Nanobody substitutions against a Myroides glycerol-3-phosphate cytidylyltransferase

The target was glycerol-3-phosphate cytidylyltransferase from Myroides. The site centred on a helix bearing both charged and hydrophobic side chains, flanked by a strand, loops and a second helix.

Target sequence: MKVGITFSPFYSLDAQYLAMLQDAKQHCDYLIVGLQTNPAKDHNYTEPATLSLTERFVQLNNCELIDEIIPYETEQDVEDIMRAFYINVRFVQEKYKEDFIAKDYCDEVAIEIRYFNF

Starting nanobody: QVQLVESGGGLVQAGDSLRVSCAGSGFTFSDYAMGWFRQAPGKEREFVASIINSFLLFYADSVRGRFTISRDNAESMMYLQMNSLKPEDTAVYYCAAIDRKELDYRRNEPFPYWGQGTQVTVSS

Predicted structure:
């Protein structure tokens, strides 16, 4: 079983994001999404959330492309998730290519990274 | 140095509840993933439950729904609440710990630090 993961606040699950998740599912059998519960604590996300955590969770939970949702808050939480599951592929937005959270761990264990753009 | 001390074991009847505790010292408790393992007479040590952080919890199938793992980082304590106990749960229960930076599911390595164990006996 090939396990894929991506991390985001998921401020919205619009058509572009759904297309990305569809493409991600062509490269994994089981898709985990990490849901940032407090985007203000993440240096990659500077804009305020327009939907509540509950609203963001509900939209993800209604998405059949997603097999598991894991909430996280801190950078350490991301690394904990990456270490606690056998992750085969991680999907990263290309603008974060040089500084995405837990990049050093991913490089150390040579996890396949697939980049996407909107 | 990492030290782990279990307590709270004892003799109980089938269907009873029991809570075992693990006190940690010599390390920053919140930096460590913690787990419970058990060993019945004549059997190999087996995984019971683990707690990586405040939200990543894992259970063996044989205890899921009956046992609850938790931790209190401020008090450097980990707990295992065991409900609906069965004679099959009779074992020595061990607390184990690993630095979260050393934890890696890919390596499937045993935890490096262990307590002395506490006996739980469930009579029918």
């Amino acid at each position: 079983m090939k396990v894929g993961i991506t991390f985001s606040p998921f401020y919205s699950l619009d058509a572009q994001y759904l297309a990305m998740l569809q493409d991600a599912k062509q490269h994994c059998d089981y898709l985990i999404v990490g849901l940032q519960t407090n985007p203000a604590k993440d240096h990659n996300y500077t804009e305020p959330a327009t939907l509540s955590l509950t609203e963001r969770f509900v939209q993800l939970n209604n998405c059949e492309l997603i097999d598991e949702i894991i909430p996280y808050e801190t950078e350490q939480d991301v690394e904990d998730i990456m270490r606690a599951f056998y992750i085969n592929v991680r999907f990263v937005q290309e603008k974060y290519k040089e500084d995405f959270i837990a990049k050093d761990y991913c490089d150390e264990v040579a996890i396949e990274i697939r980049y996407f753009n909107f | 140095q990492v030290q782990l001390v279990e307590s709270g074991g004892g003799l109980v009847q089938a269907g009873d509840s029991l809570r075992v505790s693990c006190a940690g010292s010599g390390f920053t408790f919140s930096d460590y993933a913690m787990g419970w393992f058990r060993q019945a007479p004549g059997k190999e040590r087996e995984f019971v439950a683990s707690i990586i952080n405040s939200f990543l919890l894992f259970y063996a199938d044989s205890v899921r729904g009956r046992f609850t793992i938790s931790r209190d980082n401020a008090e450097s304590m980990m707990y295992l609440q065991m409900n609906s106990l069965k004679p099959e749960d009779t074992a020595v229960y061990y607390c184990a710990a690993i630095d979260r930076k050393e934890l890696d599911y890919r390596r499937n390595e045993p935890f490096p630090y262990w307590g002395q164990g506490t006996q739980v006996t469930v009579s029918s």

Numbering ran sequentially along each chain, not by an antibody scheme. All structures and outcomes came from computation, not from experiment. Each variant was made from the current lead, initially the starting nanobody, and compared with it.

F58Y+R106M changed F58 in CDR2, which lay against target A84 and F85, and R106 in CDR3, which touched target Y86, V109 and I111 and hydrogen-bonded to the I87 backbone. With this pair, predicted binding suffered badly. The variant could not be placed reliably, and neither substitution could be blamed alone.

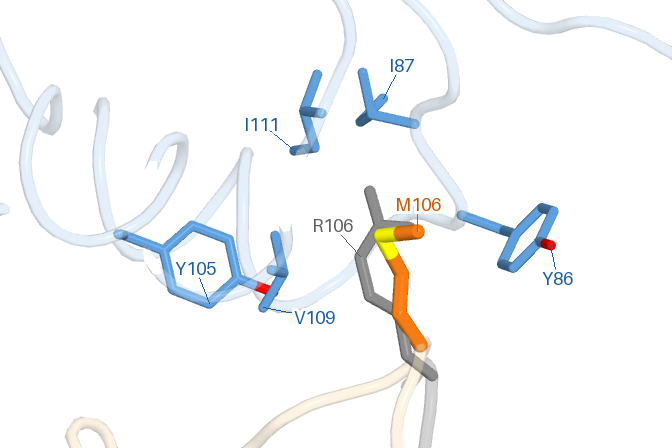
R106M near target Y86, I87, Y105, V109 and I111, with the old side chain gray, the new one orange and target residues blue. Each close-up shows one of several predicted models, with close polar atoms joined by dashes; the discussion ignores those that don't recur across predictions.

K101W replaced a CDR3 lysine whose backbone hydrogen-bonded to target R83. Bearing this substitution, the binder was predicted to bind less strongly. The modelled pose was too uncertain for contacts to explain why.

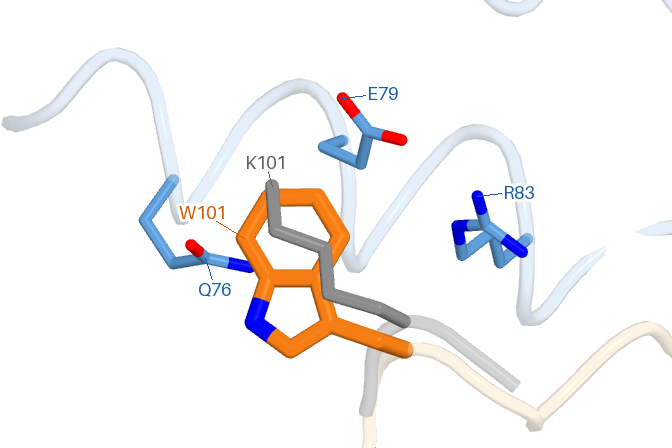
K101W near target Q76, E79 and R83.

Y105N+E109I altered CDR3. Binder Y105 shared a backbone hydrogen bond with target R83 and rested on F85 and Y86; binder E109 had no steady contact. In this variant, the modelled association was stronger, and it became the current lead. N105 kept the backbone bond, touched target A84 and hydrogen-bonded to its backbone. Salt bridges appeared from binder R100 to target D77 and binder R107 to target E108, although some packing elsewhere was lost. The smaller asparagine may have let the loop settle better, but an indirect effect of I109, still without a steady contact, remained possible.

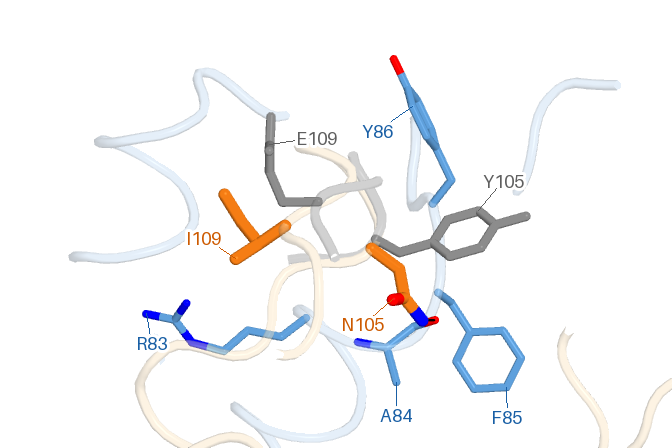
Y105N+E109I with target R83, A84, F85 and Y86.

S54R replaced a CDR2 serine with no lasting target contact. According to the prediction, it made the binder far better at holding the target, and it was carried forward. R54 formed a salt bridge with target E73, suggesting that the longer side chain reached a polar partner that serine could not.

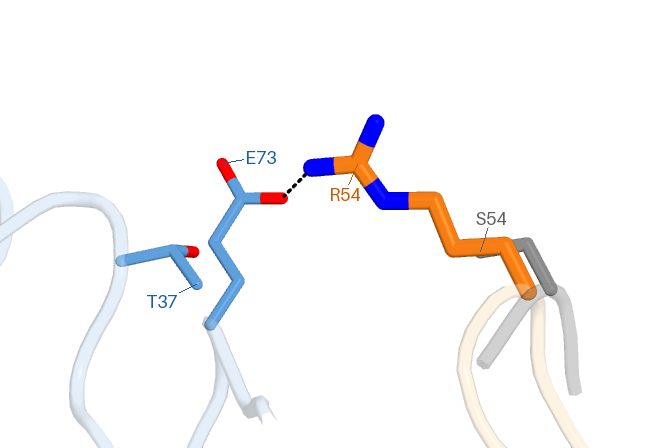
S54R near target T37 and E73.

K101Y returned to the lysine whose backbone bonded to target R83. The computed expectation was that it weakened binding greatly. Y101 kept that bond and both packed against and hydrogen-bonded to target Q76, while binder N53 lost a hydrogen bond to target D77. Accommodating the ring may have disturbed the neighbouring interface.

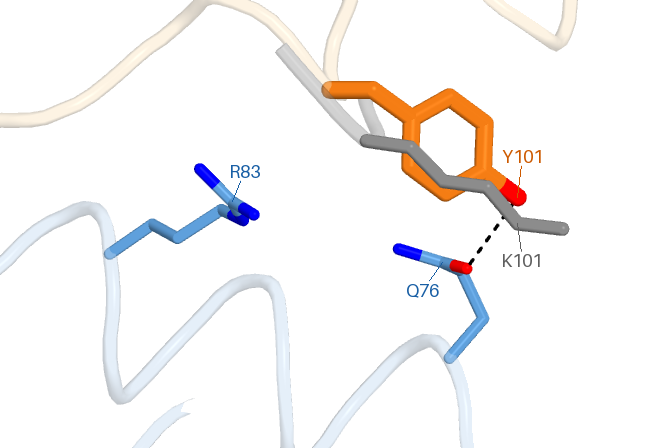
K101Y near target Q76 and R83.

N53Y+L103G changed N53 in CDR2, hydrogen-bonded to target D77 and D80, and L103 in CDR3, whose backbone bonded to target R83. Predicted affinity decreased sharply relative to the current lead, and no dependable pose emerged. Tyrosine might have crowded the aspartates, or glycine loosened the loop.

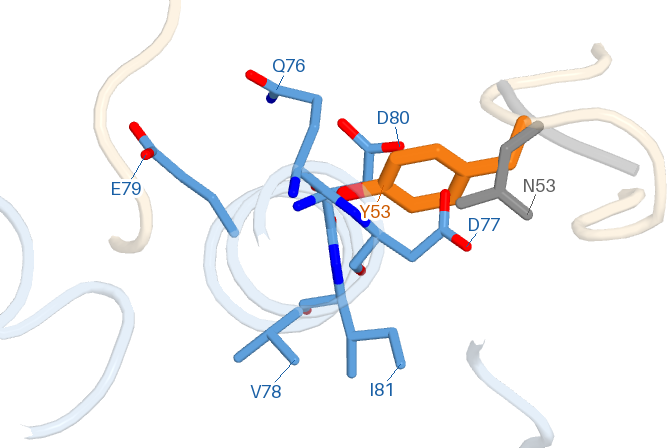
N53Y laid onto the earlier design's pose, with target Q76, D77, V78, E79, D80 and I81.

L56A+F58W changed CDR2 residues that together covered target D80, I81, A84 and F85. For this pair, modelled binding suffered heavily. The binder's placement was uncertain, but shrinking one side chain while enlarging the other plausibly spoiled the fit to this largely hydrophobic patch.

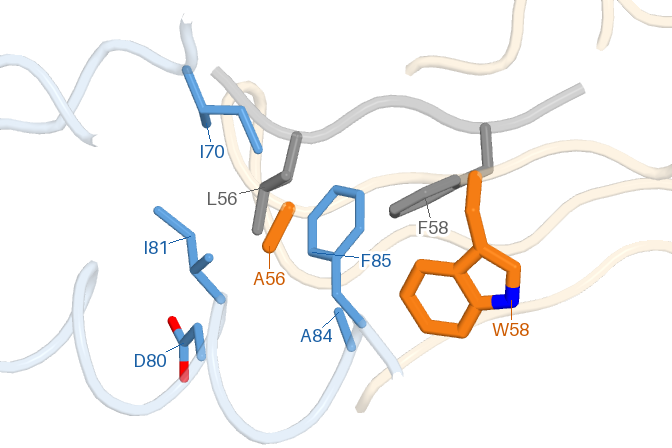
L56A+F58W near target I70, D80, I81, A84 and F85.

R54Q+L103Y replaced the arginine paired with target E73 and the leucine whose backbone bonded to target R83. Bearing both substitutions, the binder was predicted to bind more strongly, and it became the current lead. Q54 held E73 through a hydrogen bond, while Y103 kept the backbone bond and lay against target R83 and A84. R83 also gained a salt bridge from binder D104 and a backbone bond from binder R106, and binder F55 now touched E73. Fuller engagement of R83 may have helped, though neither substitution was tested alone.

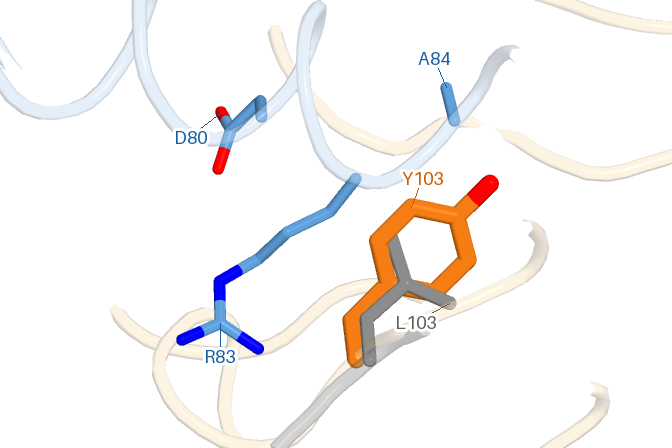
L103Y near target D80, R83 and A84.

R100H+E102D altered CDR3, where R100 touched target Q76 and formed salt bridges with D77 and D80, and E102 only grazed target R83. In this variant, the predicted association was weaker than in the current lead. H100 retained only the Q76 contact, D102 had no steady partner, and binder K101 lost its bond to R83. Histidine, shorter and mostly neutral, probably suited the aspartates less well.

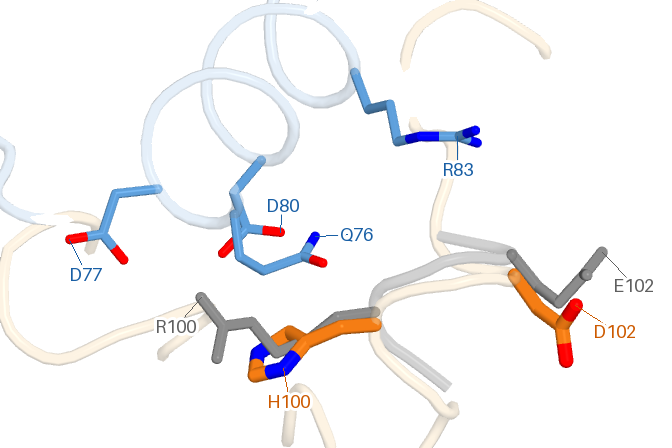
R100H+E102D near target Q76, D77, D80 and R83.

I52R+R107V changed I52 in CDR2, which rested on target D80, and R107 in CDR3, which paired with target E108, touched V109 and sat near the like-charged R83. According to the prediction, the pair made the binder much worse at holding the target. Without a trustworthy pose, crowding near D80 and loss of the E108 salt bridge were only possible explanations.

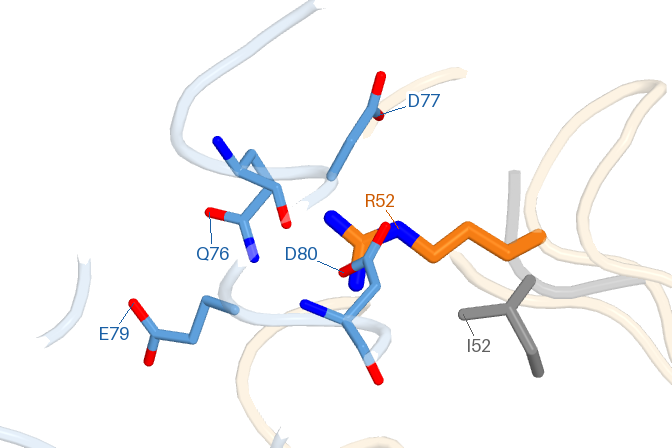
I52R laid onto the earlier design's pose, with target Q76, D77, E79 and D80.

E102D+R107Y shortened the glutamate that skimmed target R83 and replaced the arginine paired with target E108. The expectation from modelling was that this weakened binding. D102 made no steady contact, and Y107 touched target V109 without a salt bridge. Binder D104 gained packing against R83, but binder R106 lost its backbone bond there. Pairing with E108 may have been worth more than relief from repulsion by R83.

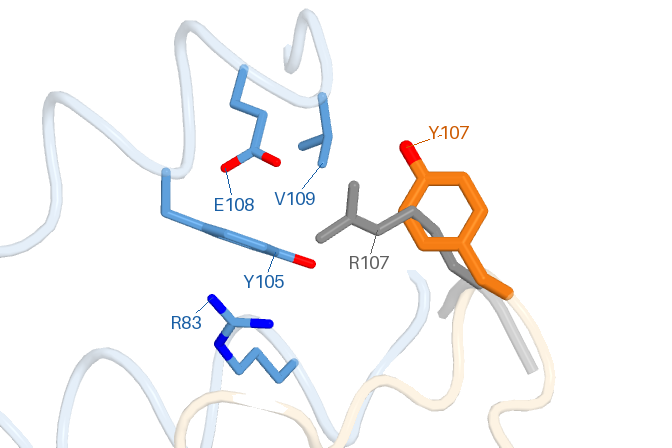
R107Y near target R83, Y105, E108 and V109.

F55L replaced a CDR2 ring that lay across target T37, P71, Y72 and E73. Computed affinity decreased steeply relative to the current lead. L55 reached only P71, and binder Q54 lost its bond to E73, although binder N53 regained one to target D77. Leucine apparently lacked the broad, flat face needed to cover this surface.

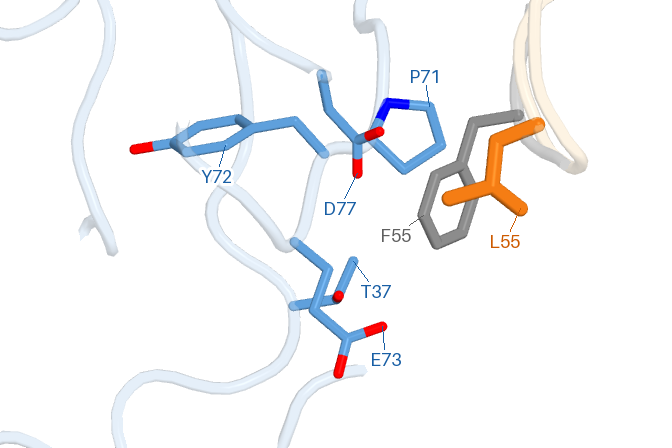
F55L near target T37, P71, Y72, E73 and D77.

E102R reversed the charge of the CDR3 residue that brushed target R83. With this substitution, predicted binding was essentially unaffected, and the current lead stayed. R102 made equally marginal contact, which probably explained why its charge mattered little.

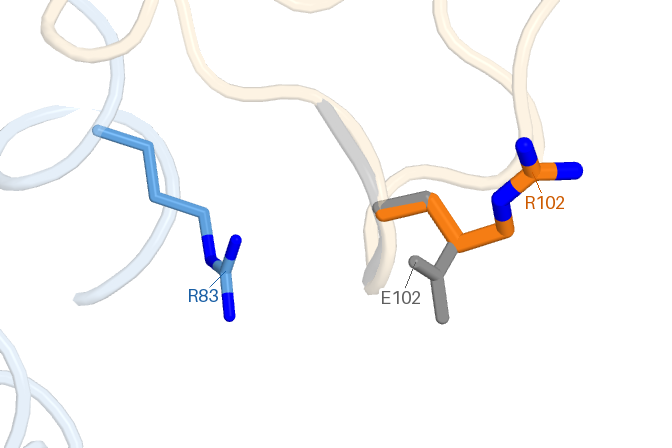
E102R near target R83.

Y103R+R106S replaced the CDR3 tyrosine lying on target R83 and A84, and the arginine that bonded to the target R83 and I87 backbones and touched Y86, V109 and I111. Bearing these substitutions, the binder was expected to bind far less strongly. Both new residues scarcely reached the target, binder K101 and D104 lost their bonds to R83, and D104 also lost its bond to target Y105. The pair seemed to unseat much of CDR3.

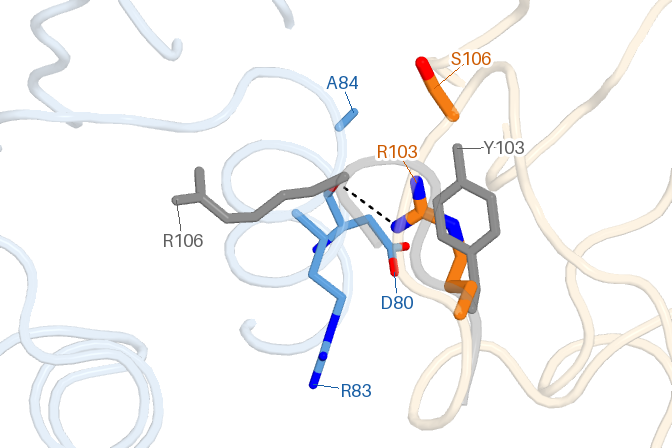
Y103R+R106S, with the old binder laid onto the new pose, near target D80, R83 and A84.

R100S removed the arginine that touched target Q76 and bridged D77 and D80. In this variant, the modelled association was far weaker than in the current lead. S100 only brushed target D80 and R83, while binder Q54 and R106 lost their bonds to target E73 and R83, respectively. The long, positive side chain probably steadied the wider interface.

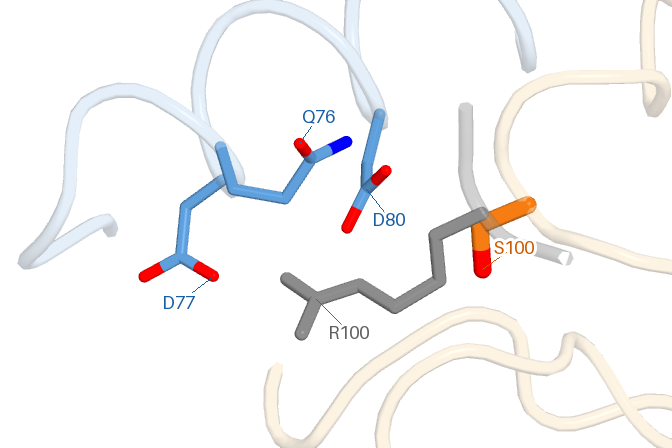
R100S near target Q76, D77 and D80.

The best design overall carried S54Q+L103Y+Y105N+E109I relative to the start. It was predicted to bind far better than the starting nanobody, with a confidently modelled interface.

Final sequence: QVQLVESGGGLVQAGDSLRVSCAGSGFTFSDYAMGWFRQAPGKEREFVASIINQFLLFYADSVRGRFTISRDNAESMMYLQMNSLKPEDTAVYYCAAIDRKEYDNRRNIPFPYWGQGTQVTVSS

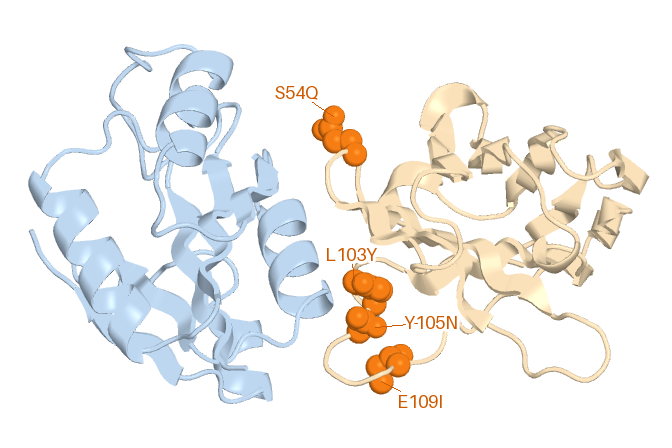
The whole final complex, with the target pale blue, the binder pale orange and side chains that differ from the start as orange spheres.

In CDR2, the predictions favored a long polar residue at 54 to reach target E73, an aromatic ring at 55 across target P71 and Y72, and hydrophobic L56 and F58 around target F85, with I52 and N53 retained beside target D80. In CDR3, they favored arginine at 100 against target D77 and D80, and aromatic Y103, acidic D104 and small, polar N105 around target R83 and A84. Binder arginines at 106 and 107 suited the target's Y86 loop and E108, respectively. The evidence was clearest at 54, 55 and 100, where single substitutions isolated the effects; the rest came from paired changes or contacts alone.

Binder position 102 tolerated a charge reversal. The predictions argued against large aromatics at 101, a smaller aliphatic residue at 55 and, wherever it was tried, removing the CDR3 arginines.